# A nanobody against an ArsC family transcriptional regulator

The starting design is a 118-residue nanobody that sits against a mostly helical patch of its target, a bacterial ArsC family transcriptional regulator. All structures and outcomes here come from computation, not from experiment.

Target sequence: MSKVQILSYSGCSTCKKALKWLGERGVDVAVRPIVDEPPTAEELARWIPASGLPVRRWLNTSGQSYRALGKARVDAASDAEVARWLTEDGKLVKRPVLVKGSRVLVGFREDDYAALFG

Starting nanobody: QVQLQESGGGLVQPGGSLRLSCAASGSTSSIYAMGWYRQVPGKERELVATIFSDGITNFADSARGRFTISRGNAKNTVYLQMNNLKPEDTAVYYCWSRTVEDLFAYTWGQGTQVTVSS

A model of the two together, with the target as the first chain:
């Protein structure tokens, strides 16, 4: 069984691109619906360092959940507060999120996927 | 509650090596992760490496294959072995820790300068 999972949203064009790329290369991936099953706190505690990104780079800045928070509130929040918001509302999480062992990719960049699966 | 002290920074030629140390003191029993960030002046801190209490490690792509992270015998000291150093590795390197009481809150050290220059 492959240990690759992808947190995805069905209406997300970037997620479709990532799934297409993976499918063309025969990667067996478990699809996790990011809104219904957002990352848990324990997962984010491991995944944020594994991604190499600050937690604010995990935010989906184009969605209604982000707009409801507002830039000012996000800018004033602690890293811990932002992480908790991500566990509470999967719409806030930038997608897709790919998890392969101890490696985590946020969003879709073909070069990053090629380097990981390569 | 936890105090961190970095050491081992300095000036090194391209291709050289350095070993950074971070000693944790205070209420260290609840530390679940330690690691290193680095910061070039005027830029955001960049995660370099993480070691978890169970021994799992993570690295940024820029560090993977060149750097290793390990824990000392007392387990309150963490080392970053940096090999094949490049001018772009020049930065202030900050040790950090996180405890189980707040999975997302960082404690930061004071920083140690690494300069890679001919």
């Amino acid at each position: 069984m492959s240990k690759v999972q992808i947190l995805s949203y069905s209406g997300c064009s970037t997620c479709k691109k990532a799934l297409k790329w993976l499918g063309e290369r025969g990667v067996d991936v478990a699809v996790r619906p990011i809104v219904d099953e957002p990352p848990t706190a324990e997962e984010l505690a491991r995944w944020i360092p594994a991604s190499g990104l600050p937690v604010r780079r995990w935010l989906n800045t184009s969605g209604q959940s982000y707009r409801a928070l507002g830039k000012a509130r996000v800018d004033a929040a602690s890293d811990a507060e932002v992480a908790r918001w991500l566990t509470e509302d999967g719409k806030l999480v930038k997608r897709p999120v790919l998890v392969k062992g101890s490696r985590v990719l946020v969003g879709f960049r073909e070069d990053d996927y090629a380097a990981l699966f390569g | 509650q936890v105090q961190l002290q970095e050491s081992g920074g300095g000036l090194v030629q391209p291709g050289g090596s350095l070993r950074l140390s971070c000693a944790a003191s205070g209420s260290t029993s609840s530390i679940y992760a330690m690691g290193w960030y680095r910061q070039v002046p005027g830029k955001e801190r960049e995660l370099v490496a993480t070691i978890f209490s169970d021994g799992i490690t993570n690295f940024a792509d820029s560090a993977r294959g060149r750097f290793t992270i390990s824990r000392g015998n007392a387990k309150n000291t963490v080392y970053l072995q940096m090999n094949n150093l490049k001018p772009e590795d020049t930065a202030v390197y900050y040790c950090w820790s996180r405890t189980v009481e707040d999975l997302f809150a960082y404690t930061w050290g004071q920083g140690t300068q690494v300069t890679v220059s001919s």

Numbering runs sequentially along each chain, without an antibody scheme. Target residues are always identified as such; all others belong to the binder.

In CDR1, Tyr32 rests on target Ala45. In CDR2, Phe52 lies against target Arg46, Asp54 forms a salt bridge with that arginine, and Asn58 hydrogen-bonds to the backbone of target Ser102. In CDR3, Phe104 settles among target Ala41, Leu44, Ala45, Ala80 and Ala83, while Asp102 pairs with target Arg84. From the framework, Leu47 meets target Pro49 and Asp61 pairs with target Arg103.

Each round is made from, and compared with, the working design, meaning the best so far.

## The base of CDR3

Round 1. How is binding affected by swapping arginine 98 to isoleucine?

Prediction: Positively. Arg98 only grazes target Ala45 and Pro49, and Ile98 has no lasting contact, so the benefit may be indirect. Tyr32 and Phe104 both leave target Ala45, the former gaining a hydrogen bond to target Arg46 and the latter reaching target Arg84 and Thr87. Ile98 enters the working design.

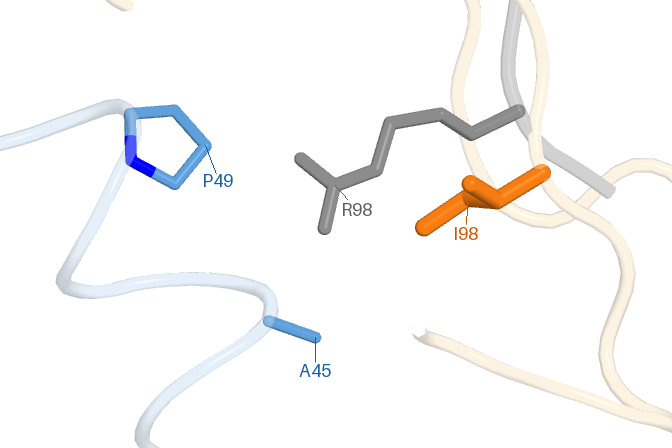
Arginine 98 to isoleucine, with the old side chain in gray, the new one in orange, and target Ala45 and Pro49 in blue. Each close-up shows one of several predicted models, with close polar atoms joined by dashes; the description keeps to bonds found in a majority of the models.

## CDR1 and CDR2 around target Arg46

Round 2. Would a variant with tyrosine 32 to alanine, aspartate 54 to phenylalanine and isoleucine 56 to leucine bind less well than the working design?

Prediction: Yes, far less well. No reliable pose emerges, so the new contacts are unknown. The swaps remove the groups through which Tyr32 and Asp54 bond to target Arg46, which probably matters more than altering the glancing contact of Ile56. None is kept.

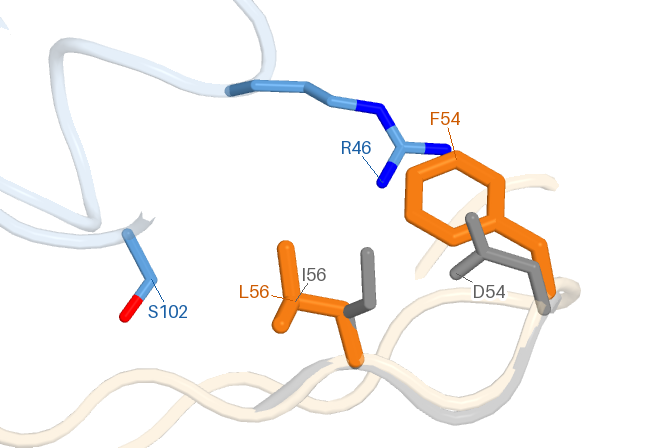
Aspartate 54 to phenylalanine and isoleucine 56 to leucine, overlaid on the earlier pose near target Arg46 and Ser102.

Round 3. Do tyrosine 32 to tryptophan, phenylalanine 52 to tyrosine and asparagine 58 to tryptophan together tend to improve or spoil binding?

Prediction: They tend to improve it greatly. Trp32 trades the hydrogen bond to target Arg46 for packing across target Glu42, Ala45 and Arg46, and Tyr52 stays on that arginine. Trp58 retains the contact with target Ala50 and the backbone hydrogen bond to target Ser102, and now also lies against the serine.

Elsewhere, Phe104 regains target Ala45, while positions 50, 52 and 58 stop packing against target Pro49, as does Arg64 against target Arg103. The broad indole rings plausibly cover this surface better, although this round cannot divide the credit. All three swaps are carried forward.

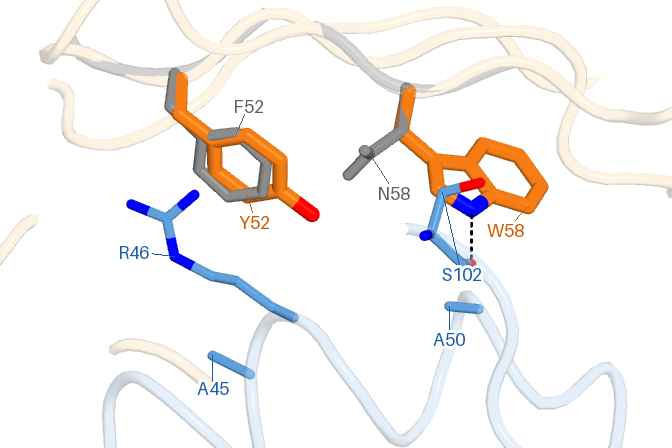
Asparagine 58 to tryptophan and phenylalanine 52 to tyrosine near target Ala45, Arg46, Ala50 and Ser102, with the old binder laid onto the new pose.

Round 4. Changing tryptophan 32 to tyrosine would impair recognition of the target. True?

Prediction: True, recognition would be impaired. Tyrosine still touches target Glu42 and recovers the hydrogen bond to target Arg46, but gives up the packing against target Ala45 and Arg46. This lone swap suggests that coverage by the larger ring is worth more here than the polar bond. Trp32 stays.

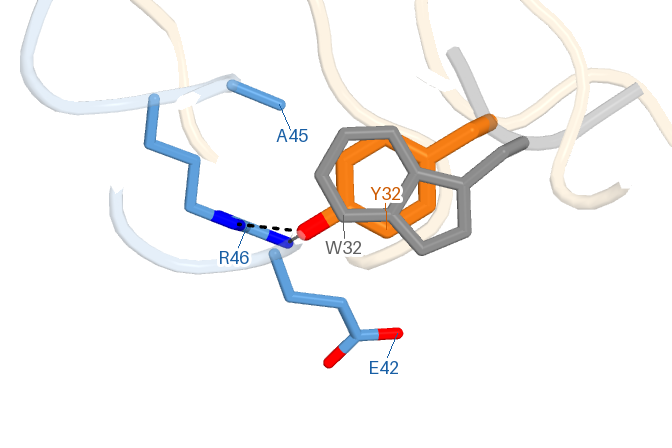
Tryptophan 32 to tyrosine, beside target Glu42, Ala45 and Arg46.

## CDR3 and the target helices

Round 5. Does alanine 105 to proline strengthen or weaken the complex?

Prediction: It weakens it severely. Ala105 merely brushes target Arg84, and the variant cannot be placed with confidence, so contacts do not explain the result. Proline restricts the backbone and lacks an amide hydrogen, which might distort the loop beside Phe104. The swap is dropped.

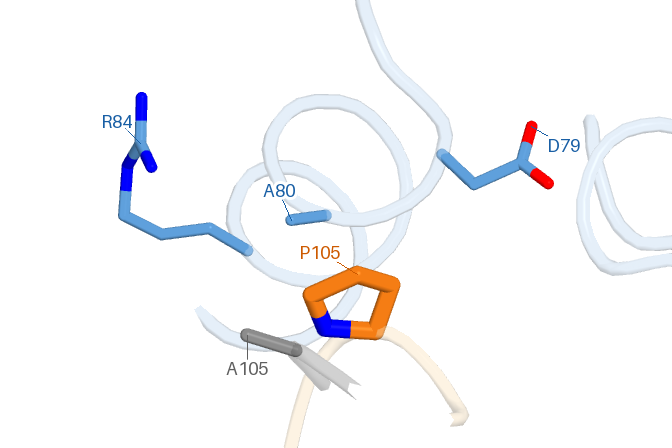
Alanine 105 to proline, near target Asp79, Ala80 and Arg84.

Round 6. What happens to binding with aspartate 54 to serine, phenylalanine 104 to tyrosine and tyrosine 106 to leucine?

Prediction: It suffers badly, and the pose becomes uncertain. Serine cannot replace the salt bridge to target Arg46, and Tyr104 brings a hydroxyl to a largely nonpolar patch. Tyr106 only skims target Pro49, though it could help support the loop. Any of these might be responsible, and the working design stands.

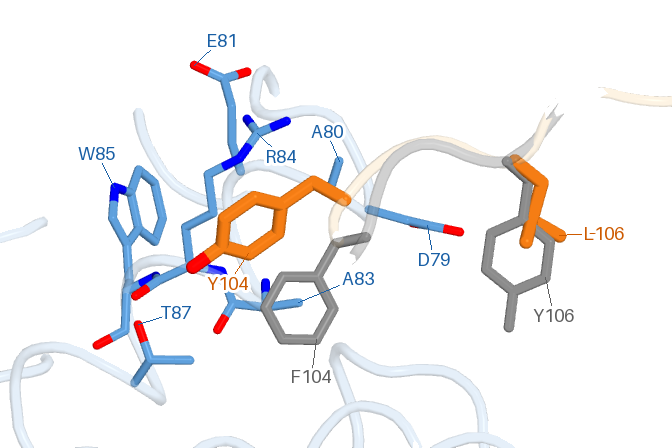
Phenylalanine 104 to tyrosine and tyrosine 106 to leucine, overlaid on the earlier pose near target Ala80, Ala83, Arg84 and Thr87.

## The CDR2 face and its neighbors

Round 7. Would the nanobody bind less well with tyrosine 52 to phenylalanine, isoleucine 56 to glycine and tryptophan 58 to asparagine?

Prediction: Yes, much less well. Phe52 still leans on target Arg46, but Gly56 loses the faint contact with it. Asn58 only grazes target Arg46, Ala50 and Ser102, without tryptophan's packing or backbone hydrogen bond. Position 58 shows the clearest loss, yet asparagine makes that bond in the starting design, so a loop loosened by glycine may share the blame. The swaps are discarded.

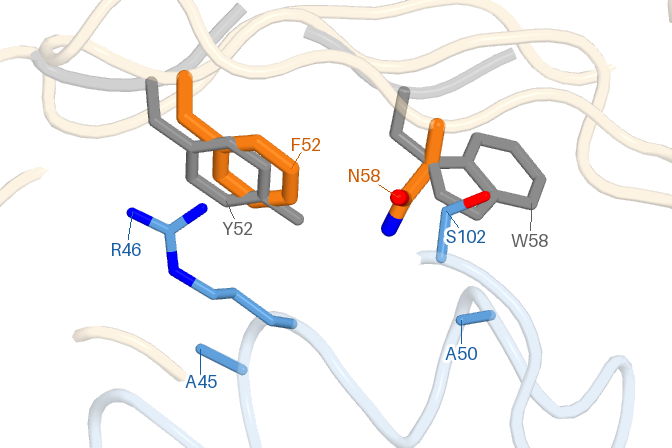
Tryptophan 58 to asparagine and tyrosine 52 to phenylalanine, with target Ala45, Arg46, Ala50 and Ser102.

Round 8. Are tryptophan 32 to lysine, tyrosine 52 to glutamine and tryptophan 58 to asparagine likely to improve or spoil binding?

Prediction: They are likely to spoil it badly, leaving no dependable pose. The rings covering the target helix from Glu42 to Ala50 all give way to polar side chains. Lysine could in principle pair with target Glu42, but that possibility apparently does not offset the lost surface. The rings remain.

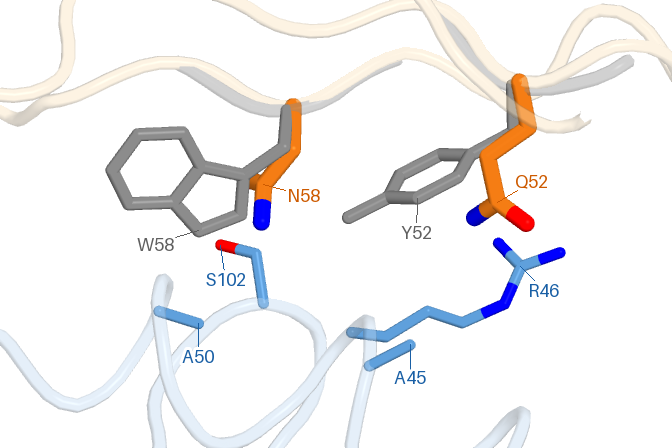
Tryptophan 58 to asparagine and tyrosine 52 to glutamine, set on the earlier pose by target Ala45, Arg46, Ala50 and Ser102.

Round 9. Is it true that aspartate 54 to lysine, tryptophan 58 to threonine and alanine 105 to aspartate would impair recognition?

Prediction: True, and severely. With no trustworthy pose, the reasons are inferred. Lys54 puts a positive charge where a negative one pairs with target Arg46, and threonine offers much less surface to target Ala50 and Ser102. Any attraction between Asp105 and target Arg84 seems insufficient to compensate. Nothing is adopted.

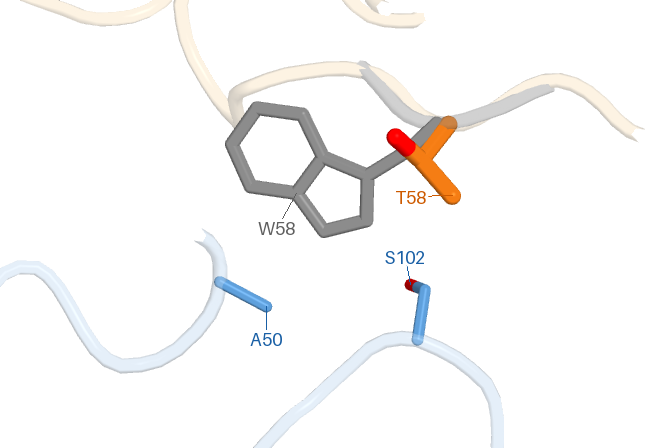
Tryptophan 58 to threonine, overlaid on the earlier pose beside target Ala50 and Ser102.

Round 10. Does tyrosine 52 to arginine make the complex stronger or weaker?

Prediction: Much weaker, with no settled placement. The tyrosine ring lies against target Arg46, a common partnership between aromatic and cationic groups. A second arginine removes the ring and may repel the first. Tyr52 is retained.

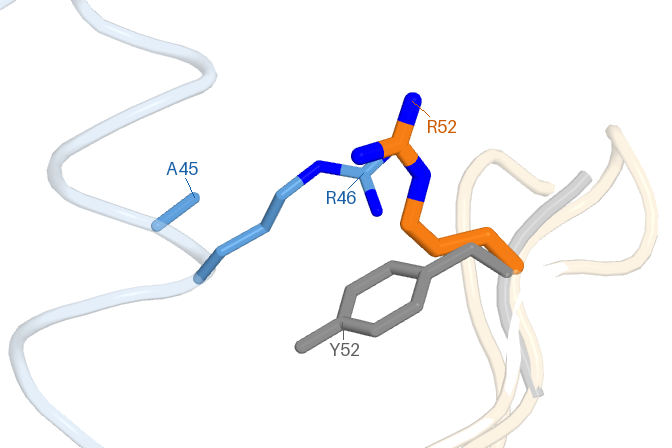
Tyrosine 52 to arginine, set on the earlier pose next to target Ala45 and Arg46.

## The nonpolar patch and the rim around target Arg46

Round 11. How does binding respond to tyrosine 52 to phenylalanine, leucine 103 to methionine and phenylalanine 104 to leucine?

Prediction: Very negatively, and the new contacts cannot be established. In the working design, Leu103 covers target Ala41, Glu42 and Ala45, while Phe104 spans the patch from target Leu44 to Thr87. Both replacements are hydrophobic, so shape may matter as well as oiliness, although the lost hydroxyl at 52 could contribute. The variant is set aside.

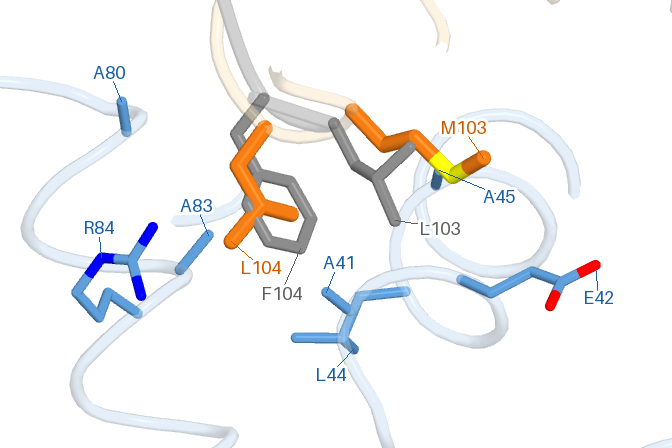
Phenylalanine 104 to leucine and leucine 103 to methionine, among target Ala41, Glu42, Leu44, Ala45, Ala80 and Ala83.

Round 12. Would tryptophan 32 to phenylalanine, leucine 103 to lysine and phenylalanine 104 to tyrosine leave the nanobody binding less well?

Prediction: Yes, by a wide margin, and without a convincing pose. All three original side chains meet at target Ala45. Shrinking one and adding a charge and a hydroxyl to the others plausibly disrupts the nonpolar cover over its methyl group. The working design is unchanged.

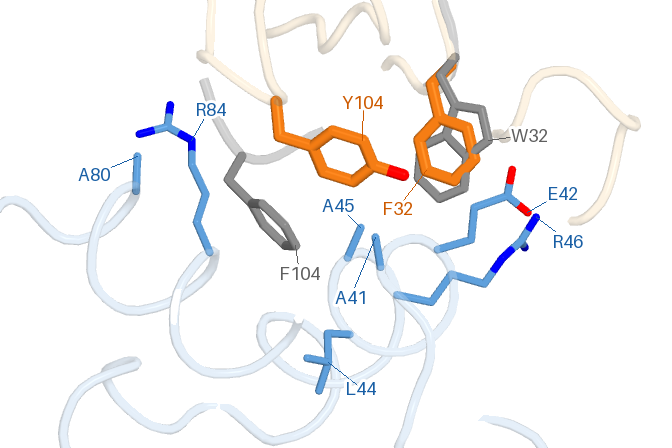
Phenylalanine 104 to tyrosine and tryptophan 32 to phenylalanine, overlaid on the earlier pose around target Glu42, Leu44, Ala45, Arg46 and Ala80.

Round 13. Could you say whether aspartate 54 to glutamate, phenylalanine 104 to tyrosine and alanine 105 to methionine tend to improve or spoil binding?

Prediction: They tend to spoil it greatly, leaving the placement in doubt. Glutamate keeps the charge that suits target Arg46 but reaches farther, and methionine adds bulk near target Arg84. Tyr104 again appears in a poor variant, though always with other swaps, so its hydroxyl is only a suspect. None goes forward.

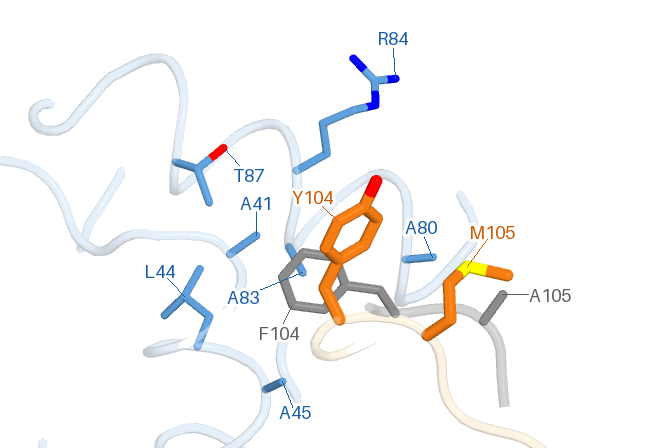
Phenylalanine 104 to tyrosine and alanine 105 to methionine, with target Leu44, Ala45, Ala80, Ala83, Arg84 and Thr87.

Round 14. Swapping tyrosine 52 to glutamate would impair recognition. True?

Prediction: True, it would be greatly impaired. An acid might seem a natural partner for target Arg46, yet no reliable pose results. Since both charges fare poorly at 52, losing the ring's packing is a likelier common explanation than repulsion. Tyr52 stays.

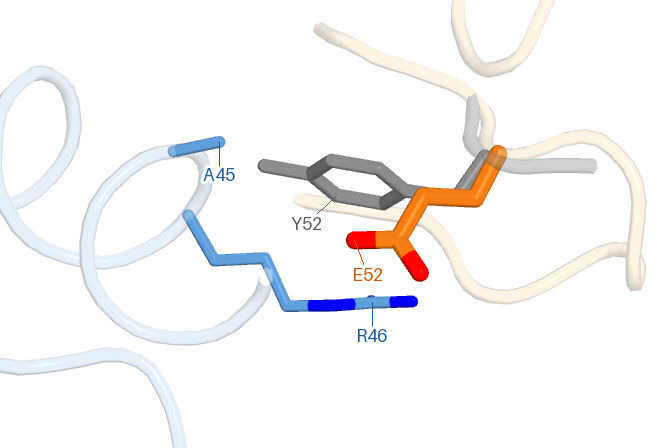
Tyrosine 52 to glutamate, laid onto the earlier pose beside target Ala45 and Arg46.

Round 15. Do tyrosine 52 to aspartate, leucine 103 to phenylalanine and alanine 105 to leucine strengthen or weaken the complex?

Prediction: They weaken it sharply, and its arrangement is unresolved. Target Arg46 again loses the ring at 52, which might be enough alone. The larger side chains at 103 and 105 could also crowd the helices near target Ala41 and Arg84. All three swaps are dropped.

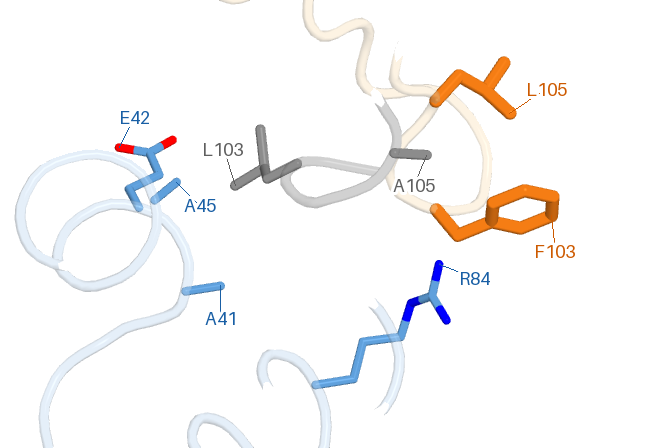
Leucine 103 to phenylalanine and alanine 105 to leucine, set on the earlier pose near target Ala41, Glu42, Ala45 and Arg84.

Round 16. How is binding affected by isoleucine 56 to threonine, aspartate 102 to asparagine and phenylalanine 104 to leucine?

Prediction: Very negatively, with no credible pose. Neutral Asn102 cannot keep the salt bridge to target Arg84, and leucine probably fills the nonpolar patch less fully than phenylalanine. Thr56 alters only a faint contact with target Arg46, but the effects cannot be separated. The working design holds.

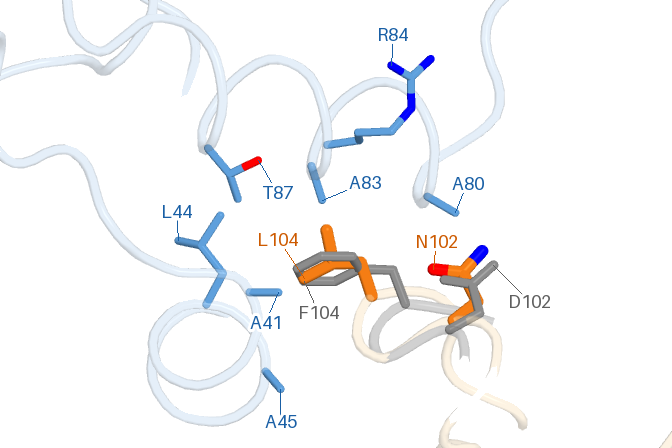
Phenylalanine 104 to leucine and aspartate 102 to asparagine, near target Leu44, Ala45, Ala80, Ala83, Arg84 and Thr87.

Round 17. Would a variant with isoleucine 56 to glutamine, isoleucine 98 to arginine and alanine 105 to threonine bind less well than the working design?

Prediction: No, it would bind better. Gln56 turns a glancing contact with target Arg46 into a hydrogen bond. Arg98 bonds to the backbone of target Ala45, where isoleucine has no steady contact, and Thr105 brushes target Ala80 instead of Arg84. Removing Arg98 helps in round 1, so either its value depends on its neighbors or the other swaps outweigh its cost. All three are kept.

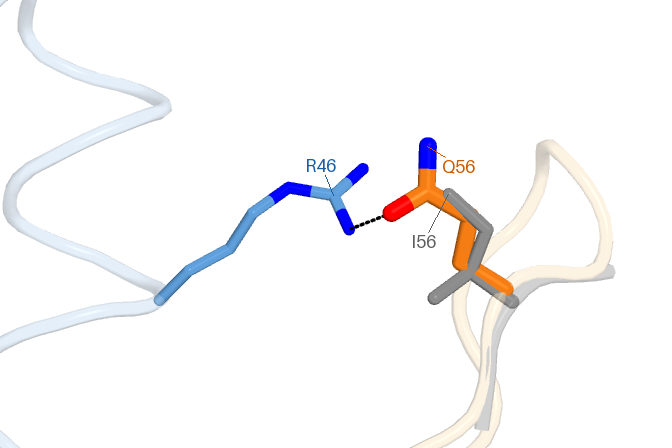
Isoleucine 56 to glutamine, beside target Arg46.

## The whole interface

The round 17 design is the best overall, with a confidently modelled interface and far better predicted binding than the start. It differs from the start by Trp32, Tyr52, Gln56, Trp58 and Thr105.

Final nanobody: QVQLQESGGGLVQPGGSLRLSCAASGSTSSIWAMGWYRQVPGKERELVATIYSDGQTWFADSARGRFTISRGNAKNTVYLQMNNLKPEDTAVYYCWSRTVEDLFTYTWGQGTQVTVSS

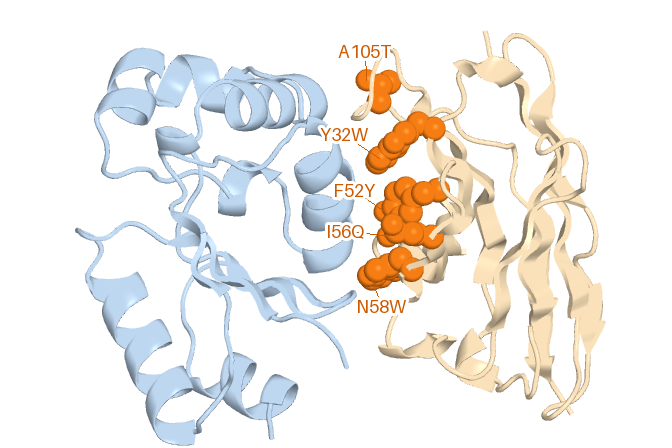
The final complex, with the target in pale blue, the binder in pale orange and side chains that differ from the start as orange spheres.

The predictions favor surrounding target Arg46 with both rings and polar partners: tryptophan at 32, tyrosine at 52, aspartate at 54 and glutamine at 56. Single swaps support the first two choices, while the others rest on contacts and combined swaps. The same indirect evidence favors tryptophan at 58, against target Ala50 and Ser102, and nonpolar Leu103 and Phe104 over the alanine-rich helical patch.

Framework Leu47 and Asp61 keep their contacts but are untested. Arg98 can supply a backbone hydrogen bond in the final setting, whereas the Asp102 salt bridge is not among the final contacts.

The predictions argue most directly against a charged residue in place of the ring at 52, proline at 105, and tyrosine in place of tryptophan at 32. More tentatively, they discourage shrinking Trp58 or replacing Asp54, Leu103 or Phe104, even with close chemical relatives.